The target was bis(5'-nucleosyl)-tetraphosphatase [asymmetrical] from Brachionus.

Target sequence: MSNRLASGIILFRKVLGSIEYLLLQTSYGINHWTPPKGHLDDGEDFLTAAIRETREEAGLEFNEDYALLSNECTVESNYVIDDKIPKRVVYWIAEMKNADREIKLSDEHIKYGWFRLNDACDIVQYEEMKKVLIKADAFIINRIKH

Starting minibinder sequence: QLSDEEIIRLLNPLLDRLIERYNEVDRRLNRARRKLARGGGSAAIAAAIARDEAAKEALRAGIRIVLRMINAYRKRAQRQAQQQ

In silico complex, binder last:
Amino acid sequence: MSNRLASGIILFRKVLGSIEYLLLQTSYGINHWTPPKGHLDDGEDFLTAAIRETREEAGLEFNEDYALLSNECTVESNYVIDDKIPKRVVYWIAEMKNADREIKLSDEHIKYGWFRLNDACDIVQYEEMKKVLIKADAFIINRIKH
Amino acid sequence: QLSDEEIIRLLNPLLDRLIERYNEVDRRLNRARRKLARGGGSAAIAAAIARDEAAKEALRAGIRIVLRMINAYRKRAQRQAQQQ
Repeated sequence: MSNRLASGIILFRKVLGSIEYLLLQTSYGINHWTPPKGHLDDGEDFLTAAIRETREEAGLEFNEDYALLSNECTVESNYVIDDKIPKRVVYWIAEMKNADREIKLSDEHIKYGWFRLNDACDIVQYEEMKKVLIKADAFIINRIKH
Repeated sequence: QLSDEEIIRLLNPLLDRLIERYNEVDRRLNRARRKLARGGGSAAIAAAIARDEAAKEALRAGIRIVLRMINAYRKRAQRQAQQQ
């Protein structure tokens, strides 16, 4: 069951009056766009996996390159593969410390982009990912007002 | 007459080029802003920043248009596949 559990980090940056989200395009399958994410290794907790996958897929280091909005603030994507296999992805939300930090992709991804919410929702192909991004944006907007 | 799949196939390279160009302009703009913040500003750097800000917004608008087109053709192709 751990192979059906995954986690990742929805990374955002603030660029003069707007919020942009980091999405990566996979090099396999139908070339989905998602935040950095991946399956948990055996015995690994969700946050540890999210941090590891973000380092592996985007070249970004926890605390050095980004900070979690909250250790307790997560959003989840839940869906079923092939009408039988449940898939759960837990995302933390994090702000980039440097908006111009270069993204270093692994071989599993072919490109990246920074997208405002509407564009991010249009480029992701799964409706569940769209819902996750909208919820994350609401958390971010509420937090920034304070 | 082009099929929905052929149109999507033509639009995807356009989307890729727009995203790549957006990333290029974004990196150039961020470098220019760092120079300005460190007190290395000039009228030329300020003009370049304004120009790149406008270019980013134009590229974002283009990306959005192309994405909406791709998604519209995908939805049409899906409806036609369900009818068969």

All structures and binding effects described here were computed, not measured.

The first variant carried R33M in the binder's first helix, where the arginine rested against target L16. Predicted affinity was compromised. Methionine only grazed that loop residue, suggesting that arginine's longer chain covered it better. Binder R60 also lost its salt bridge to target D119.

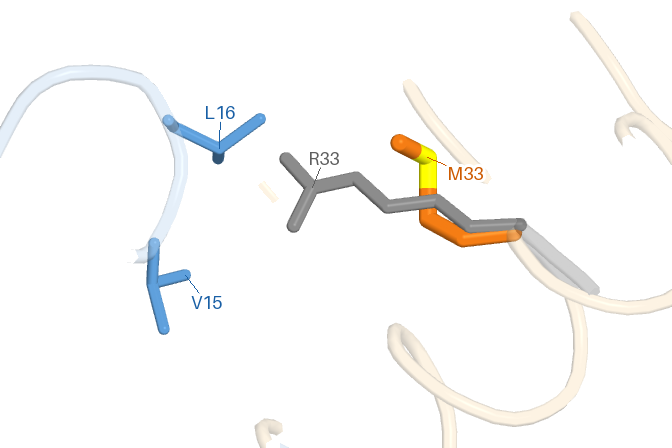
R33M beside target V15 and L16, with the old side chain gray, the new one orange and target residues blue. Throughout, dashed lines are the polar contacts of just the one model drawn; some don't hold up in repeat predictions, and the text doesn't count them.

N30F+I70L replaced an asparagine lying against target D100 and a second-helix isoleucine with no lasting target contact. The variant's predicted affinity increased, and it became the parent. F30 still lay against D100, L70 stayed out of contact, and binder R60 traded target D119 for target E20 as its salt-bridge partner. The aromatic ring may have covered the D100 loop better, although the two substitutions were not separated.

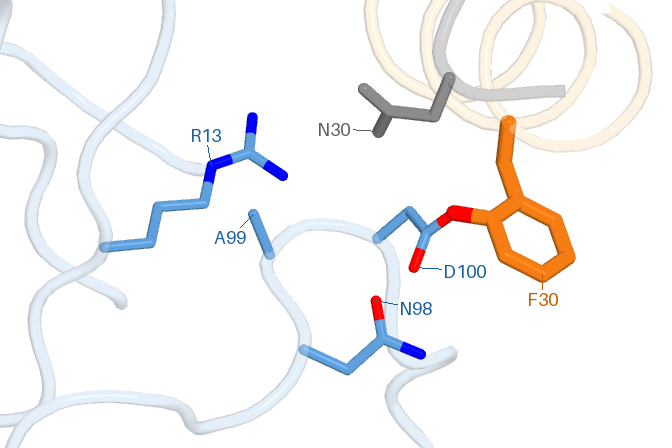
N30F with target R13, N98, A99 and D100.

N23Q+D26S altered neighboring turns of the first helix. N23 packed against target Y112 and hydrogen-bonded to its backbone, while D26 paired with target R13. With these substitutions, the modelled complex weakened greatly, and no reliable binding arrangement emerged. Glutamine may have been too long for the backbone bond, and serine could not supply aspartate's charge; either could have been responsible.

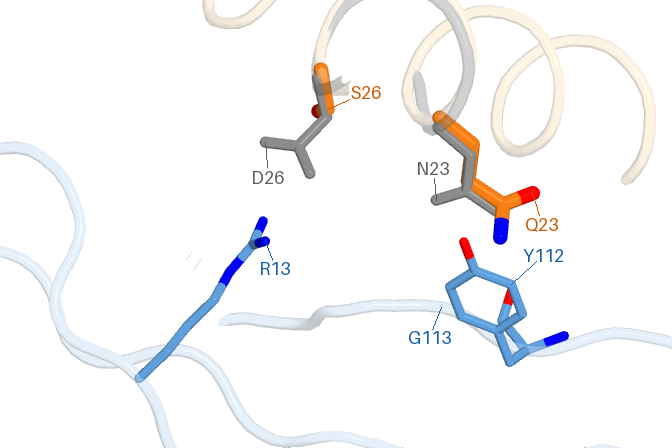
N23Q+D26S laid onto the parent's pose, with target R13, Y112 and G113.

E20D shortened a binder glutamate that had no persistent partner on the target. Carrying it, the binder was predicted to attach more firmly, and this variant became the parent. D20 formed a salt bridge with target K111. Since the charge was unchanged, the shorter, less flexible side chain probably held its carboxylate in a better place.

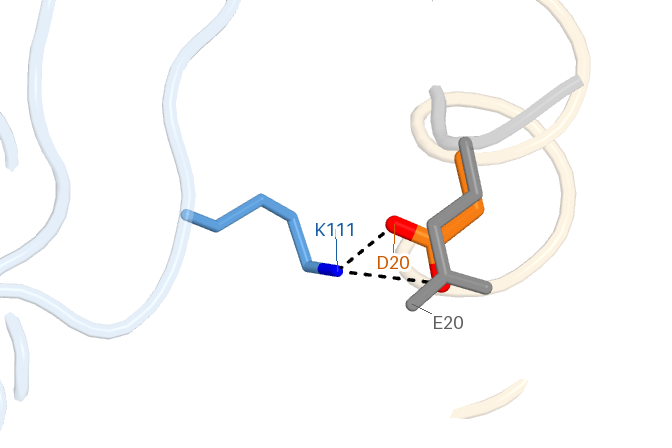
E20D with target K111.

D20Y+R64M replaced that aspartate, the partner of target K111, and a second-helix arginine that only brushed target D119. Predicted affinity was severely compromised, and the binder could not be placed with confidence. Both substitutions removed a charge complementary to the nearby target surface, with the loss of the K111 salt bridge a plausible contributor.

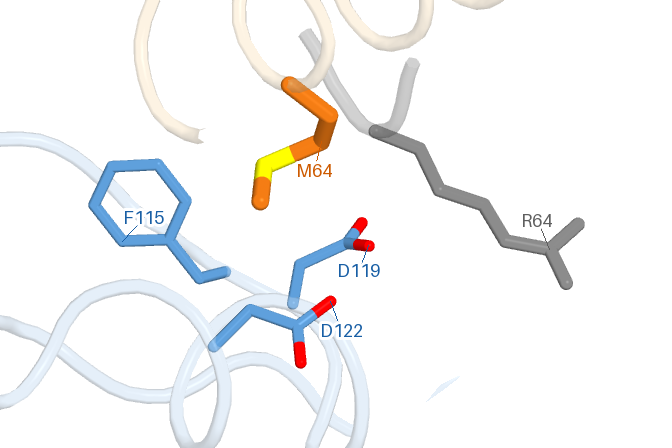
R64M with target F115, D119 and D122.

R60W+L67D changed the second helix. R60 paired with target E20 and lay against the like-charged target R116, while L67 rested on D119, D122 and I123 of a target helix. The variant's computed affinity decreased sharply, leaving no dependable pose. Tryptophan could not maintain the salt bridge, and aspartate would have brought negative charge to an already acidic patch.

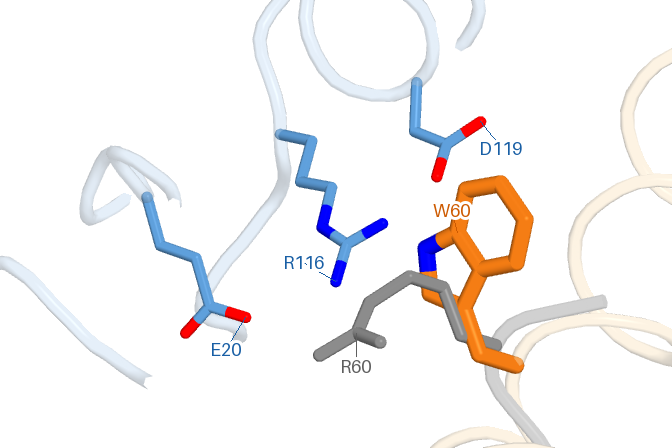
R60W laid onto the parent's pose, with target E20, R116 and D119.

Y22Q+N71W replaced a hydrogen-bonding residue on each helix: Y22 bonded to target E20, and N71 to the backbone of target D122. The predicted complex weakened greatly. Q22 found the backbone of target W114, but W71 made no lasting contact. Binder K56 took over target E20 from R60, which moved against target D119, and binder E53 met target L16. Loss of the N71 bond may have mattered, though its effect was not isolated.

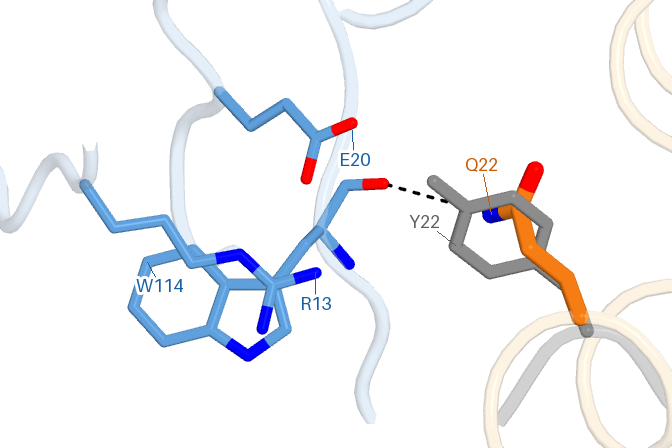
Y22Q with target R13, E20 and W114.

I19V trimmed a first-helix isoleucine nestled against target W33, K111 and F115. The binder was expected to attach less firmly as a result. Valine kept K111 and F115 but no longer reached W33, so in this parent the missing carbon probably cost useful hydrophobic contact.

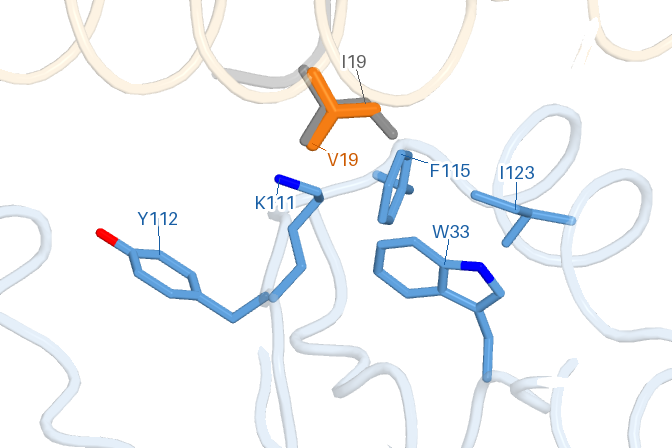
I19V amid target W33, K111, Y112, F115 and I123.

L15M+F30M replaced a leucine that skimmed target I123 and the phenylalanine, which in this parent covered target A99 and D100. Predicted affinity fell steeply. M15 made no stable contact, while M30 lay against target V15 and D100 but left A99. A flexible chain may have been a poor stand-in for the flat ring, though L15M could have shared the cost.

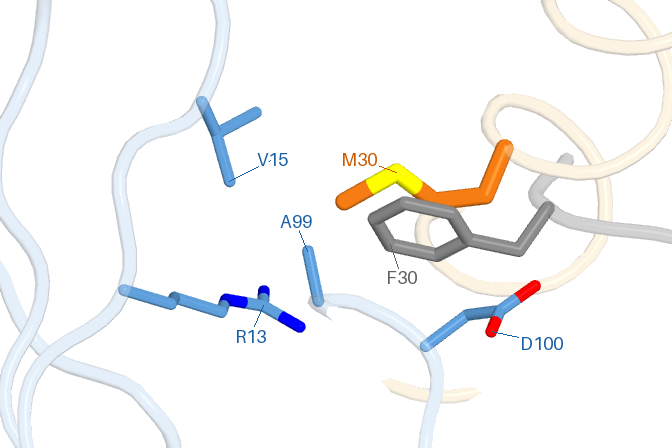
F30M with target R13, V15, A99 and D100.

F30K+L67I changed the binder residues resting on the target's A99–D100 loop and on its helical patch of D119, D122 and I123. The variant's predicted affinity decreased drastically, with no credible placement on the target. Lysine might have paired with D100, but it lacked the ring's broad face, and isoleucine's branching near the backbone may have spoiled the fit at 67.

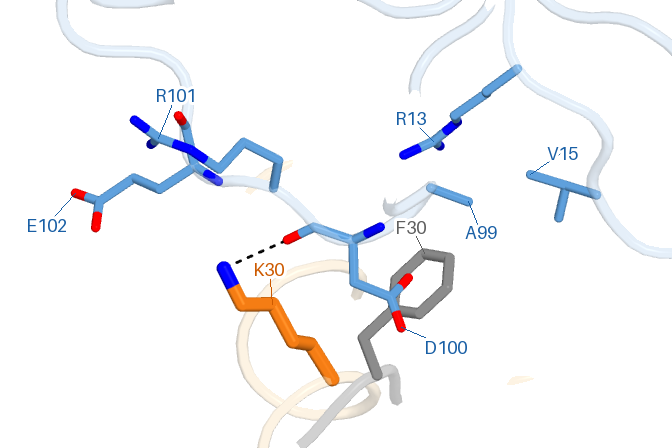
F30K with target R13, V15, A99, D100, R101 and E102.

N23Y+R34A+K56E involved the binder's backbone bond to target Y112, its salt bridge to target D100, and a lysine near the like-charged target R13. The modelled complex weakened greatly, and its geometry was uncertain. Any relief of repulsion at 56 was apparently outweighed, perhaps because tyrosine was too bulky for asparagine's place or because alanine left D100 unpaired.

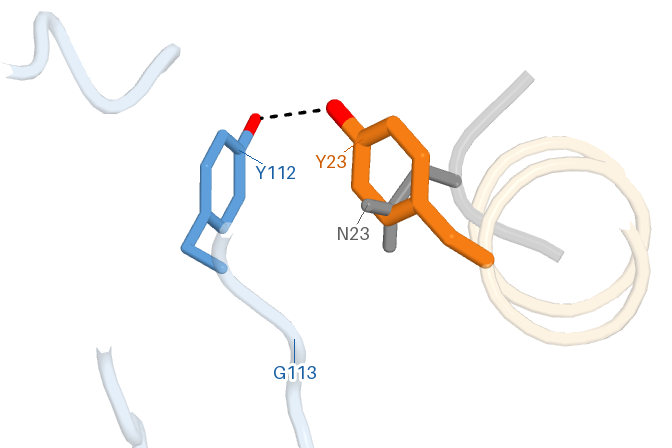
N23Y with target Y112 and G113.

D20I+L67M replaced the aspartate paired with target K111 and the leucine on the target's D119, D122 and I123. Carrying both, the binder was predicted to attach far less firmly, again without a trustworthy pose. Isoleucine could not form the salt bridge, and methionine may have fitted less snugly than leucine. Their separate costs remained unknown.

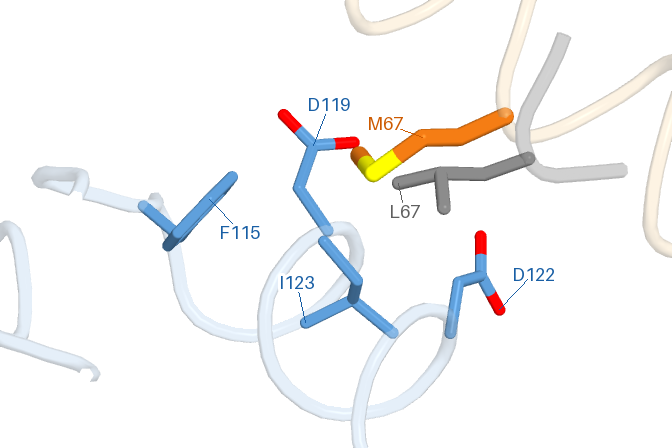
L67M with target F115, D119, D122 and I123.

D16T+F30A changed a first-helix aspartate lying against target K111 and the ring over target A99 and D100. Predicted affinity was compromised. T16 made only glancing contact with K111, and A30 kept D100 but lost A99, while binder E53 came against target L16. Reduced coverage at both sites, along with one less negative charge near K111, probably explained the decline.

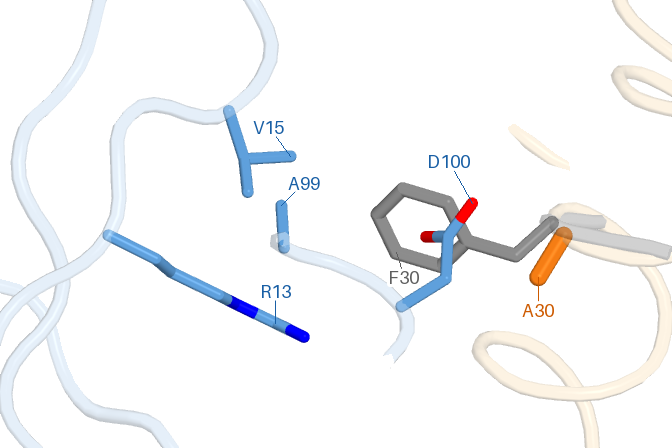
F30A with target R13, V15, A99 and D100.

I19V+Y22M+R31A altered the isoleucine against target W33, K111 and F115, the tyrosine bonded to target E20, and an arginine with no regular target contact. The variant's computed affinity increased, making it the parent. V19 again lost W33, neither M22 nor A31 held a steady contact, and binder K56 gained a salt bridge to target E20. Because I19V alone had been unfavorable, the benefit presumably depended on Y22M, R31A or the combination. The contacts did not explain it well: the same K56 bridge had appeared with Y22Q+N71W.

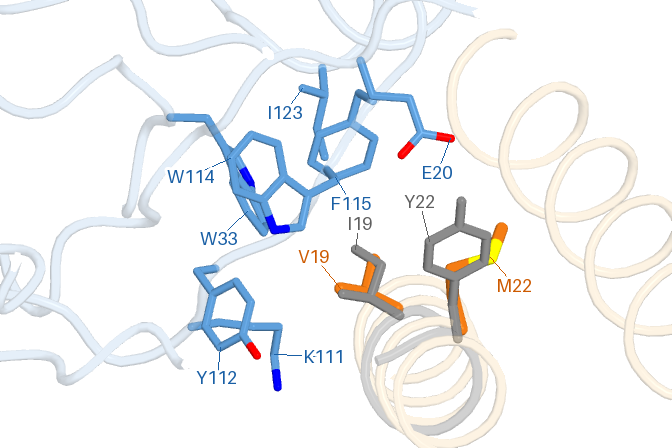
I19V+Y22M with target E20, W33, K111, Y112, W114, F115 and I123.

K56L+V66T changed the second helix, replacing the lysine that paired with target E20 but sat near target R13, and a valine without sustained target contact. The predicted complex strengthened, and both substitutions were carried forward. Neither new residue engaged the target steadily. However, binder M22 settled against target F115, and binder R60 hydrogen-bonded to the backbone of target W114 while moving nearer target R13. Removing the lysine may have eased crowding of positive charge and let its neighbors settle, although V66T could also have contributed.

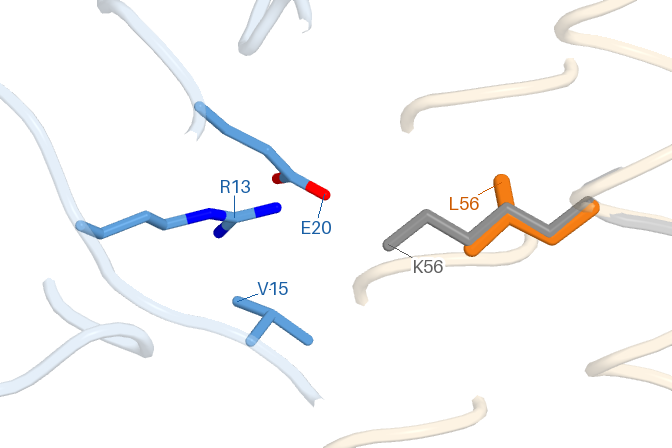
K56L with target R13, V15 and E20.

N12E added a charge at a first-helix position with no consistent target contact. The binder was predicted to attach with about equal firmness, and the parent was retained. E12 found no partner either, consistent with a position outside the interface. Binder D26 no longer sat close to the like-charged target E20, without evident benefit.

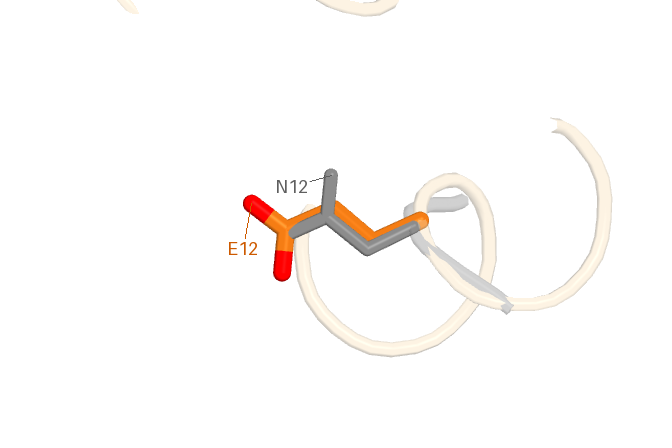
N12E, with no target residue near enough to be drawn.

The best design was therefore the K56L+V66T variant, which differed from the start by I19V+E20D+Y22M+N30F+R31A+K56L+V66T+I70L. Its predicted binding was far better than the starting design's, and its interface was modelled with confidence.

Final sequence: QLSDEEIIRLLNPLLDRLVDRMNEVDRRLFAARRKLARGGGSAAIAAAIARDEAALEALRAGIRITLRMLNAYRKRAQRQAQQQ

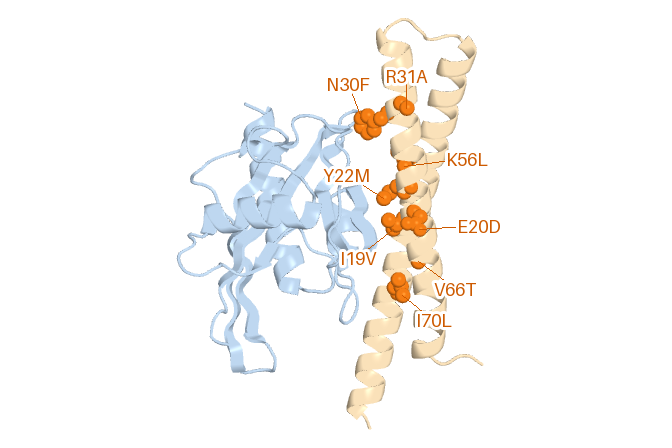
The final complex, with the target pale blue, the binder pale orange and side chains that differ from the start as orange spheres.

Against this target, the predictions favored a first helix with aspartates at 16 and 20 for target K111, asparagine at 23 for the Y112 backbone, aspartate at 26 for R13, and arginine at 34 for D100. Between these polar anchors they favored packing: phenylalanine at 30 over target R13, V15, A99 and D100, arginine's long chain at 33 against L16, and hydrophobic residues at 19 and 22 against F115. Valine at 19 was favorable only in combination.

On the second helix, the favored design had glutamate at 57 for target R116, arginine at 60 for target E20 and the W114 backbone, leucine at 67 against D122 and I123, and asparagine at 71 for the D122 backbone. It left position 56 uncharged.

The predictions disfavored variants that removed the acid at 20, replaced the ring at 30, enlarged the backbone-bonding asparagines, or exchanged L67 even for a similar side chain. Those changes were all made alongside others, so the preferences are inferences; the clearest single gain in predicted binding came from aspartate at 20, placed to pair with target K111.